Researcher: The target is a bacterial ParE-like toxin domain-containing protein, possibly just one domain of it. The site is a patch of strands, helices and loops, and the binder is a nanobody, numbered sequentially along its chain.

The target sequence is: MNSRTTIQFRKLFADLPEQVQEQTRSAYRQFTKDPTHPSLRFKKVHPDLPIYSARISKNYRAVGQLDGDTIIWFWVGSHAEYDKLLGQL

The starting nanobody is: QLQLVESGGGLVQPGGSLRLSCEASGSYFDIFFGAWYRQAPGKQRELVAWIGRSGWTLYADSVKGRFTISRDNAKNTVYLQMNSLRPEDTAIYYCAALELLSKDPAIHWGKGTPVTVSS

Computed backbone of the complex, before any changes:
Amino acid sequence: MNSRTTIQFRKLFADLPEQVQEQTRSAYRQFTKDPTHPSLRFKKVHPDLPIYSARISKNYRAVGQLDGDTIIWFWVGSHAEYDKLLGQL
Amino acid sequence: QLQLVESGGGLVQPGGSLRLSCEASGSYFDIFFGAWYRQAPGKQRELVAWIGRSGWTLYADSVKGRFTISRDNAKNTVYLQMNSLRPEDTAIYYCAALELLSKDPAIHWGKGTPVTVSS
């Protein structure tokens, strides 16, 4: 499975605390190596649309769109913001 | 701010065709994905077709082979070509899009364009 990020994802990433930025980089590397790794909790989170989430840390999540065999990460943020995002989708 | 304007709906006979357009407008926006939903009276809104940023598509089983979603990124427009229309395709068709420039993304909806397929 191939992985890409959007400009919006990179803007959100730049606003994260430095420790969370490192956790995000670590999760991205793990996803590239093995997207099925249990720490990632990679799963579909929308009933109709190909929208997926992965775990960055206890309190942070990333969200992407599956586009063929490529996941396009478009969002990253706190778990509270993630719950709000999913409720809007 | 993102605004979606649908057009192209109307009355058509069974077997006919319509092309729906959804133009996204606003100062600085980029449609991350576009979708068409439809809602018939008394029924829940259902996904008809979806198109991702790279152009990958998904269709409801009921429209596969008859409907084609497409996008023109230069015009910020998503299209739904509807061929071989049937009476059961009668519904209000809604454009939906995800706006990418906010920390609080949400799906934006158009007001809908009615499609009636009848003799």

Modeller: All structures and outcomes here are computed rather than measured, with binding changes reflecting how a structure prediction model rates each variant's interface. Each variant is compared with the working design, the best one so far.

Researcher: What does K103G, in the nanobody's CDR3 loop, do?

Modeller: Predicted binding stays about the same, so the swap is not kept. Lys103 only grazes the target's Gln8 and Trp75, and glycine makes no consistent contact, which suggests there is little to lose in this setting.

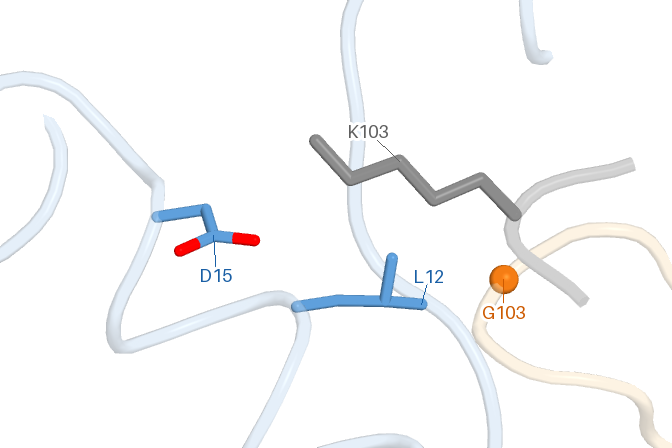
K103G near target Leu12 and Asp15, with the old side chain gray, the new one orange and target residues blue. These views use one predicted model apiece and draw its polar contacts as dashes; some don't hold up in repeat predictions, and the text doesn't count them.

Researcher: What about F32I, in CDR1?

Modeller: It is predicted to weaken binding, and Phe32 stays. The phenylalanine rests against the target's Gln65 and Ile72, whereas with isoleucine the nanobody cannot be placed reliably. Both are hydrophobic, so the ring's reach and flat face may be what matters.

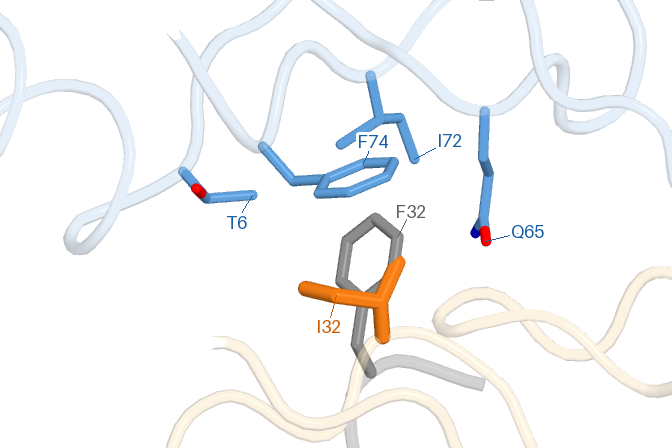
F32I beside target Thr6, Gln65, Ile72 and Phe74.

Researcher: And L98F, in CDR3?

Modeller: That is expected to hurt, so Leu98 remains. Leucine lies against the target's Phe74. Phenylalanine keeps that contact and reaches target Leu89, while binder Phe33 gains target Ile51, but binder Pro105 loses target Leu85. The larger ring may push another part of CDR3 out of place.

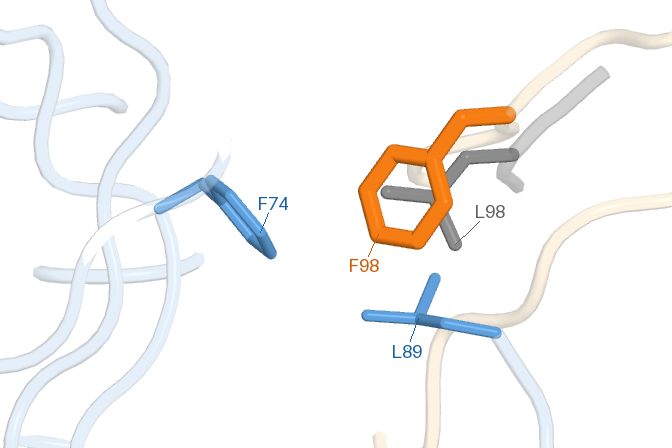
L98F with target Phe74 and Leu89.

Researcher: How does R53K, in CDR2, fare?

Modeller: The modelled interaction is essentially unchanged, and Arg53 stays. Arginine skims the target's Gln65, and lysine skims Gln65 and Asp67. The positive charge is preserved, and neither side chain engages the target closely.

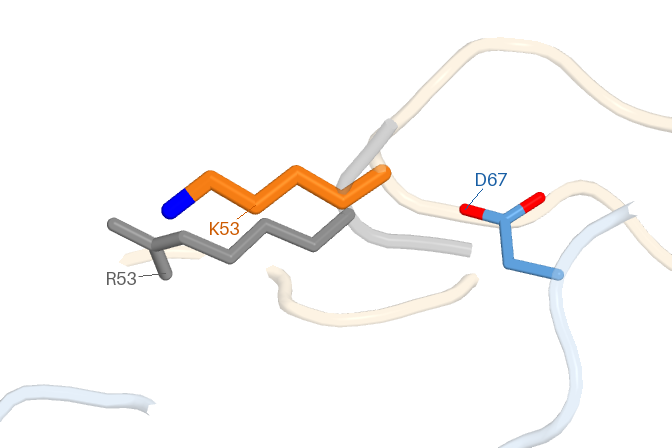
R53K near target Asp67.

Researcher: What happens with L101H, in CDR3?

Modeller: It is expected to make little difference and is not adopted. Leucine and histidine both just brush the target's Gln8, so the polar ring apparently finds no useful partner.

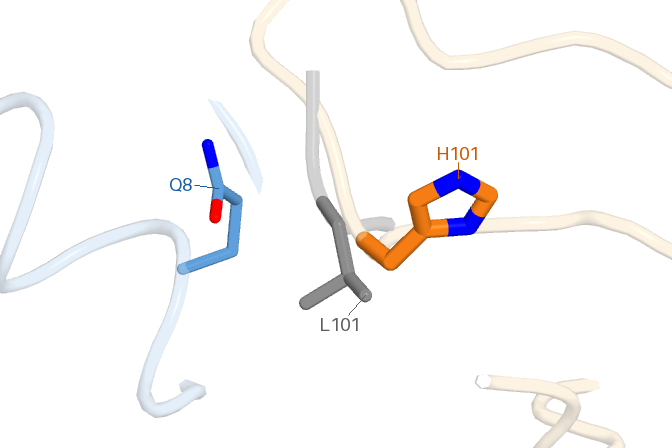
L101H near target Gln8.

Researcher: Suppose G52I in CDR2 comes together with L98N in CDR3.

Modeller: The pair is predicted to destabilize the complex greatly, and both swaps are dropped. Gly52 lies just within reach of the target's Gln65, and Leu98 covers target Phe74, but the variant has no dependable bound arrangement. Isoleucine may crowd CDR2, and asparagine may remove a hydrophobic contact. Their effects cannot be separated here.

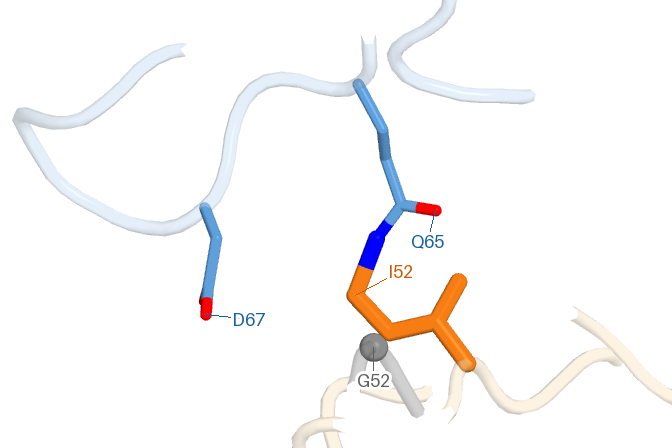
G52I with target Gln65 and Asp67.

Researcher: Back in CDR1, what does F32V do?

Modeller: The modelled interaction gets weaker, so the working design keeps Phe32. With valine replacing the ring that meets target Gln65 and Ile72, the nanobody's placement becomes uncertain. Together with isoleucine, this suggests that smaller, branched side chains cannot fill the ring's space.

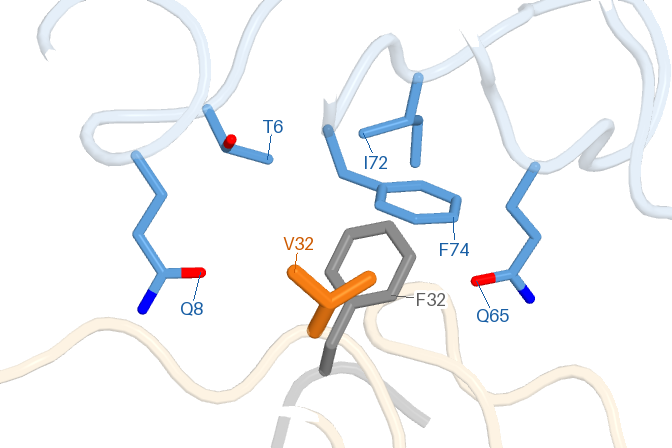
F32V among target Thr6, Gln8, Gln65, Ile72 and Phe74.

Researcher: And P105T, in CDR3?

Modeller: It is predicted to diminish binding and is set aside. Pro105 nestles against the target's Trp75 and Leu85, while threonine holds only Leu85. Proline's compact, nonpolar ring probably suits the tryptophan, and it may also steady the loop.

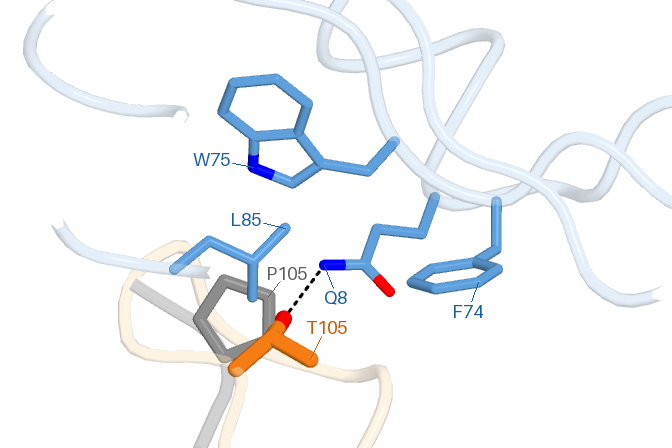
P105T with target Gln8, Phe74, Trp75 and Leu85.

Researcher: What comes of W50R, in CDR2?

Modeller: This swap is expected to hurt badly, so Trp50 stays. Tryptophan spreads across the target's Leu49, Pro50 and Gln65, and with arginine no convincing complex emerges. A flexible, charged side chain is probably a poor substitute for a broad ring over leucine and proline.

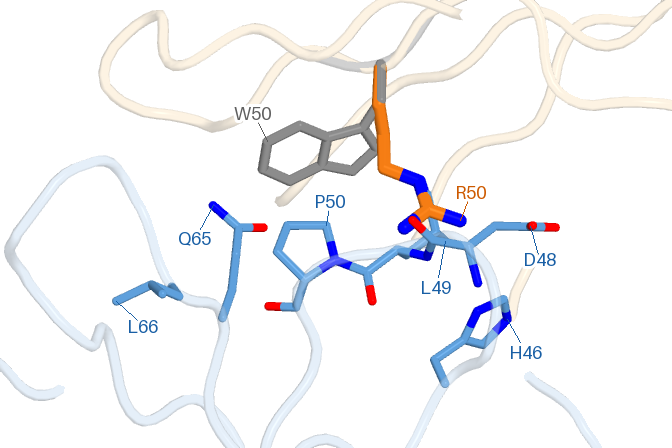
The W50R variant laid onto the earlier design's pose, near target residues including Leu49, Pro50 and Gln65.

Researcher: How about W56N in CDR2 with P105A in CDR3?

Modeller: Together they leave predicted binding about level, and neither is carried forward from this variant. Trp56 leans on the target's Gly68, whereas Asn56 sits against target Asp67 and hydrogen bonds to it. Ala105 meets target Phe74 in place of proline's Trp75 and Leu85. Elsewhere, binder Phe33 gains target Ile51, and binder Leu100 gains target Thr6 and Gln8. Gains may offset losses, or both swaps may be nearly neutral.

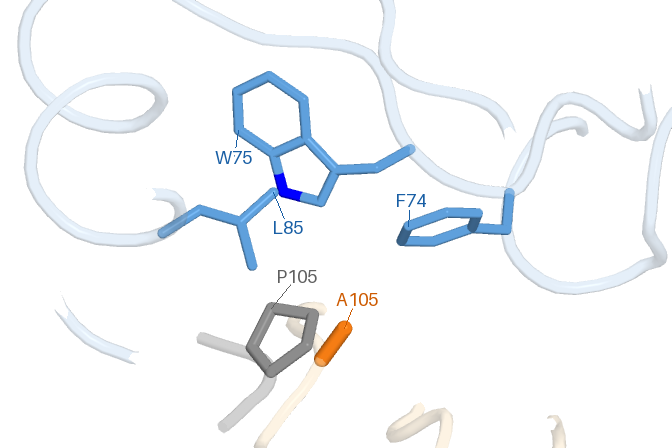
P105A beside target Phe74, Trp75 and Leu85.

Researcher: What does S54T do in CDR2?

Modeller: No real change in binding is predicted, so Ser54 remains. Both residues hydrogen bond to the target's Asp67 through backbone and side chain. Threonine adds some packing there, but the hydroxyl they share seems sufficient.

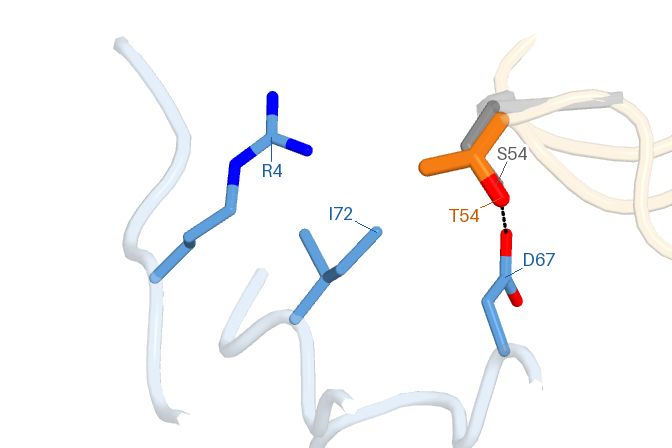
S54T with target Arg4, Asp67 and Ile72.

Researcher: And G52S with W56N, both in CDR2?

Modeller: This pair is predicted to strengthen binding, and the variant becomes the working design. Where glycine only grazed the target's Gln65, Ser52 touches target Asp67 and hydrogen bonds to it. Asn56 trades tryptophan's contact with target Gly68 for another hydrogen bond to Asp67, although binder Ser54 loses its backbone bond there. Small hydrogen bond donors suit a carboxylate, which may explain the gain, but neither swap appears alone, so the credit belongs to the pair.

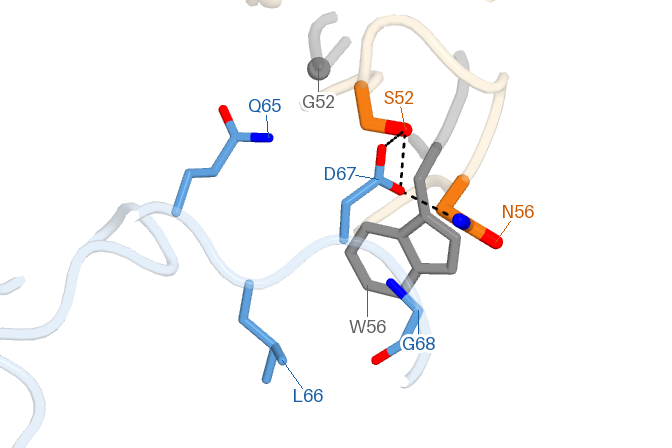
W56N and G52S with target Gln65, Leu66, Asp67 and Gly68.

Researcher: From that design, what does L101G do in CDR3?

Modeller: The modelled interaction gets stronger, and Gly101 joins the working design. Leucine has no persistent target contact here, and glycine only brushes the target's Gln8, so contacts do not explain much. Since histidine made no difference earlier, glycine's backbone freedom may be what lets the loop settle.

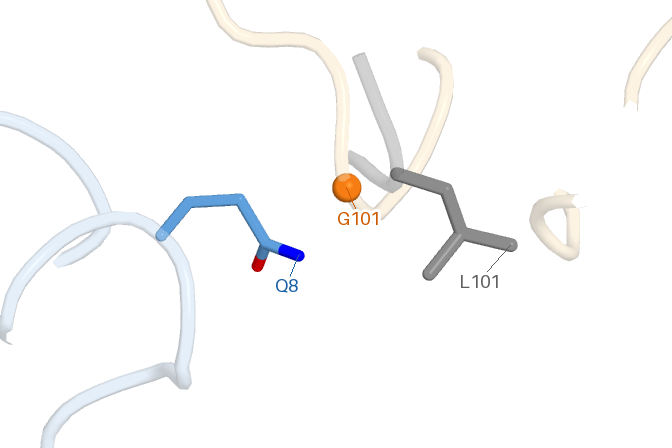
L101G near target Gln8.

Researcher: What about I107L, further along CDR3?

Modeller: It is expected to help, and it is carried forward. Isoleucine and leucine both lie against the target's Leu89, so no new partner accounts for the result. Moving the branch away from the backbone may give a more comfortable hydrophobic fit.

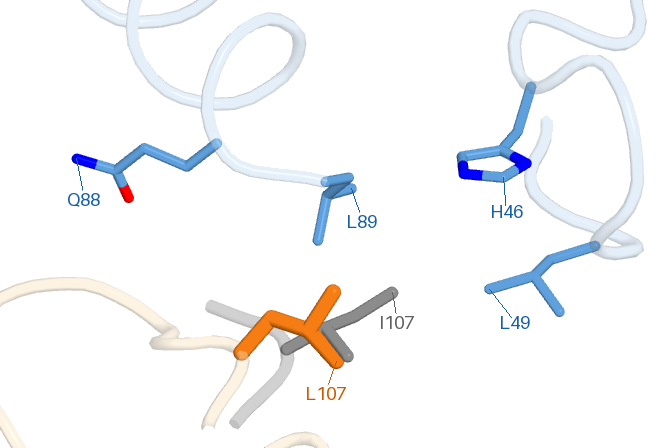
I107L among target His46, Leu49, Gln88 and Leu89.

Researcher: How does S52R, in CDR2, turn out?

Modeller: It is predicted to weaken binding sharply, so Ser52 stays. Serine hydrogen bonds to the target's Asp67, while the arginine variant cannot be positioned with confidence. Arginine could pair with aspartate in principle, but there may be too little room. The earlier variant containing Ile52 fits that reading, though it carried another swap.

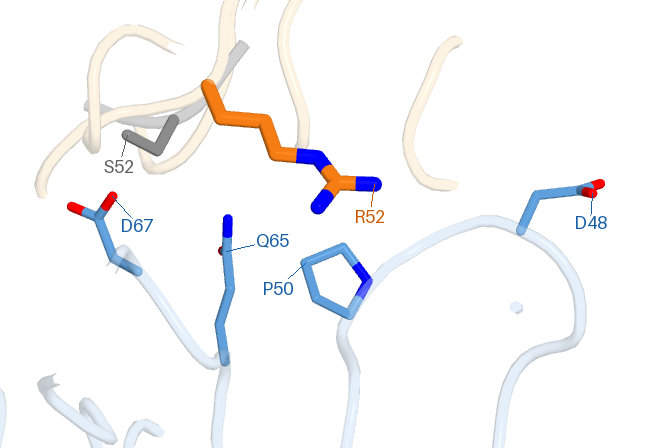
S52R with target Asp48, Pro50, Gln65 and Asp67.

Researcher: And P105L, in CDR3?

Modeller: The modelled interaction gets much weaker, and Pro105 is retained. In the working design, proline contacts the target's Phe74, Trp75 and Leu85, and leucine reaches the same residues. Binder Leu100, however, loses target Phe74, even as binder Phe33 gains target Ile51 and binder Ser54 recovers its backbone bond to Asp67. Those shifts hardly explain so large a drop. Extra bulk without proline's constraint may distort the loop.

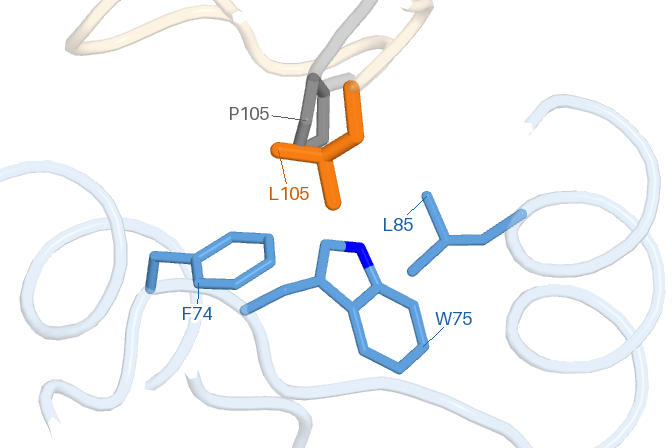
P105L against target Phe74, Trp75 and Leu85.

Researcher: What does W50S do in CDR2?

Modeller: It is predicted to destabilize the complex and is not kept. Tryptophan's cover over the target's Leu49, Pro50 and Gln65 shrinks to a faint touch on Leu49, and binder Phe32 loses target Phe74. Binder Tyr37 gains packing and a hydrogen bond with target Asp48, and binder Ser54 regains its backbone bond to Asp67, but these apparently cannot replace the large aromatic surface.

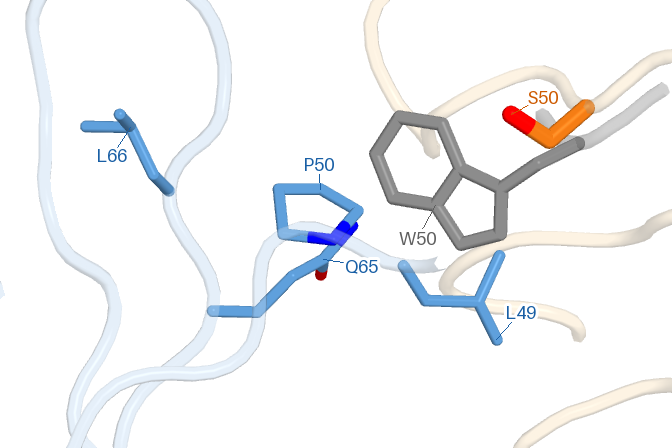
W50S with target Leu49, Pro50, Gln65 and Leu66.

Researcher: What happens with S102D, in CDR3?

Modeller: This swap is predicted to boost binding, so it enters the working design. Ser102 by now only skims the target's Gln8, whereas Asp102 forms a salt bridge with Lys11 on a target helix. Binder Pro105 and Leu107 also gain backbone hydrogen bonds to target Gln88. Pairing opposite charges may anchor the loop and help its neighbours line up.

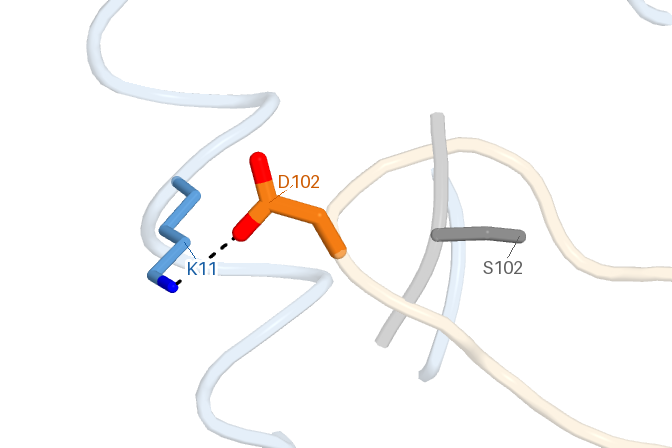
S102D beside target Lys11.

Researcher: And S54T in CDR2 with A106I in CDR3?

Modeller: Binding is expected to stay much the same, so neither is adopted. Thr54 keeps serine's hydrogen bond to the target's Asp67 and adds packing, as before. Alanine and isoleucine at binder position 106 both scarcely reach target Gln88, so the added bulk seems to go unused.

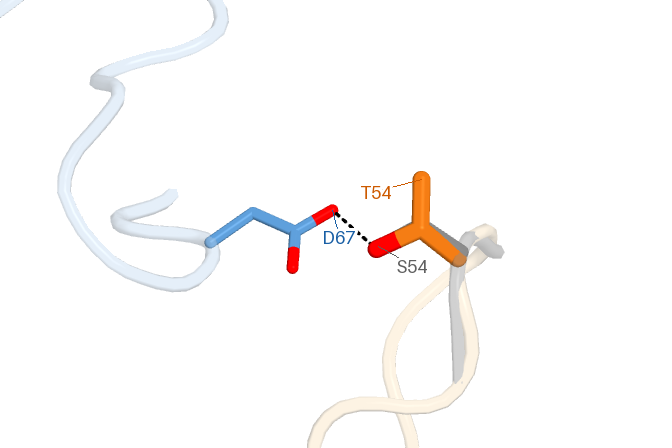
S54T next to target Asp67.

Researcher: Which design comes out best overall?

Modeller: The one carrying G52S, W56N, L101G, S102D and I107L. It is predicted to bind far more strongly than the starting nanobody, and its interface is modelled with confidence.

Its sequence is: QLQLVESGGGLVQPGGSLRLSCEASGSYFDIFFGAWYRQAPGKQRELVAWISRSGNTLYADSVKGRFTISRDNAKNTVYLQMNSLRPEDTAIYYCAALELGDKDPALHWGKGTPVTVSS

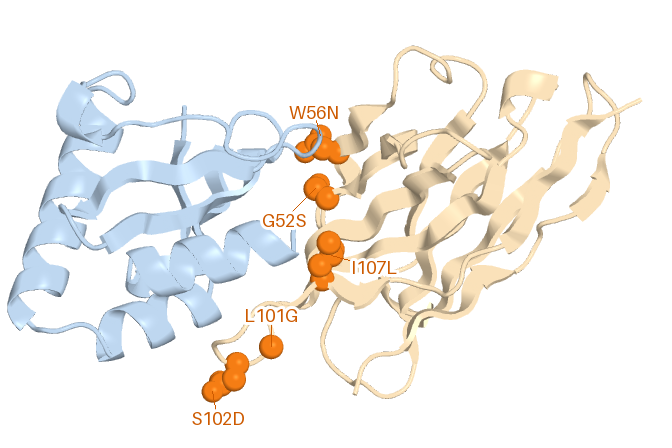
The whole final complex, with the target pale blue, the binder pale orange and side chains that differ from the start as orange spheres.

Researcher: So what does this target want from a binder?

Modeller: The predictions favor large aromatic side chains at binder positions 32 and 50. Phe32 covers the target's Thr6, Gln65, Ile72 and Phe74, while Trp50 covers its Leu49, Pro50 and Gln65. In CDR3 they favor closely fitted nonpolar residues: Leu98 on target Phe74, Pro105 against target Phe74, Trp75 and Leu85, and Leu107 on target Leu89.

Around that core, they favor matched polar groups. The binder's small donors Ser52, Ser54 and Asn56 surround target Asp67, and its acidic Asp102 meets target Lys11. Glycine suits binder position 101, where the final backbone hydrogen bonds to target Gln8. Binder Lys103 also ends up paired with target Asp15, though no variant probes it in that setting.

The predictions argue against replacing the rings at 32 and 50 with small or branched residues, putting arginine at 50 or 52, enlarging 98 to phenylalanine, or trading Pro105 for threonine or leucine. Extra contacts alone do not ensure stronger predicted binding, because the shape of each side chain appears to matter as much as what it touches.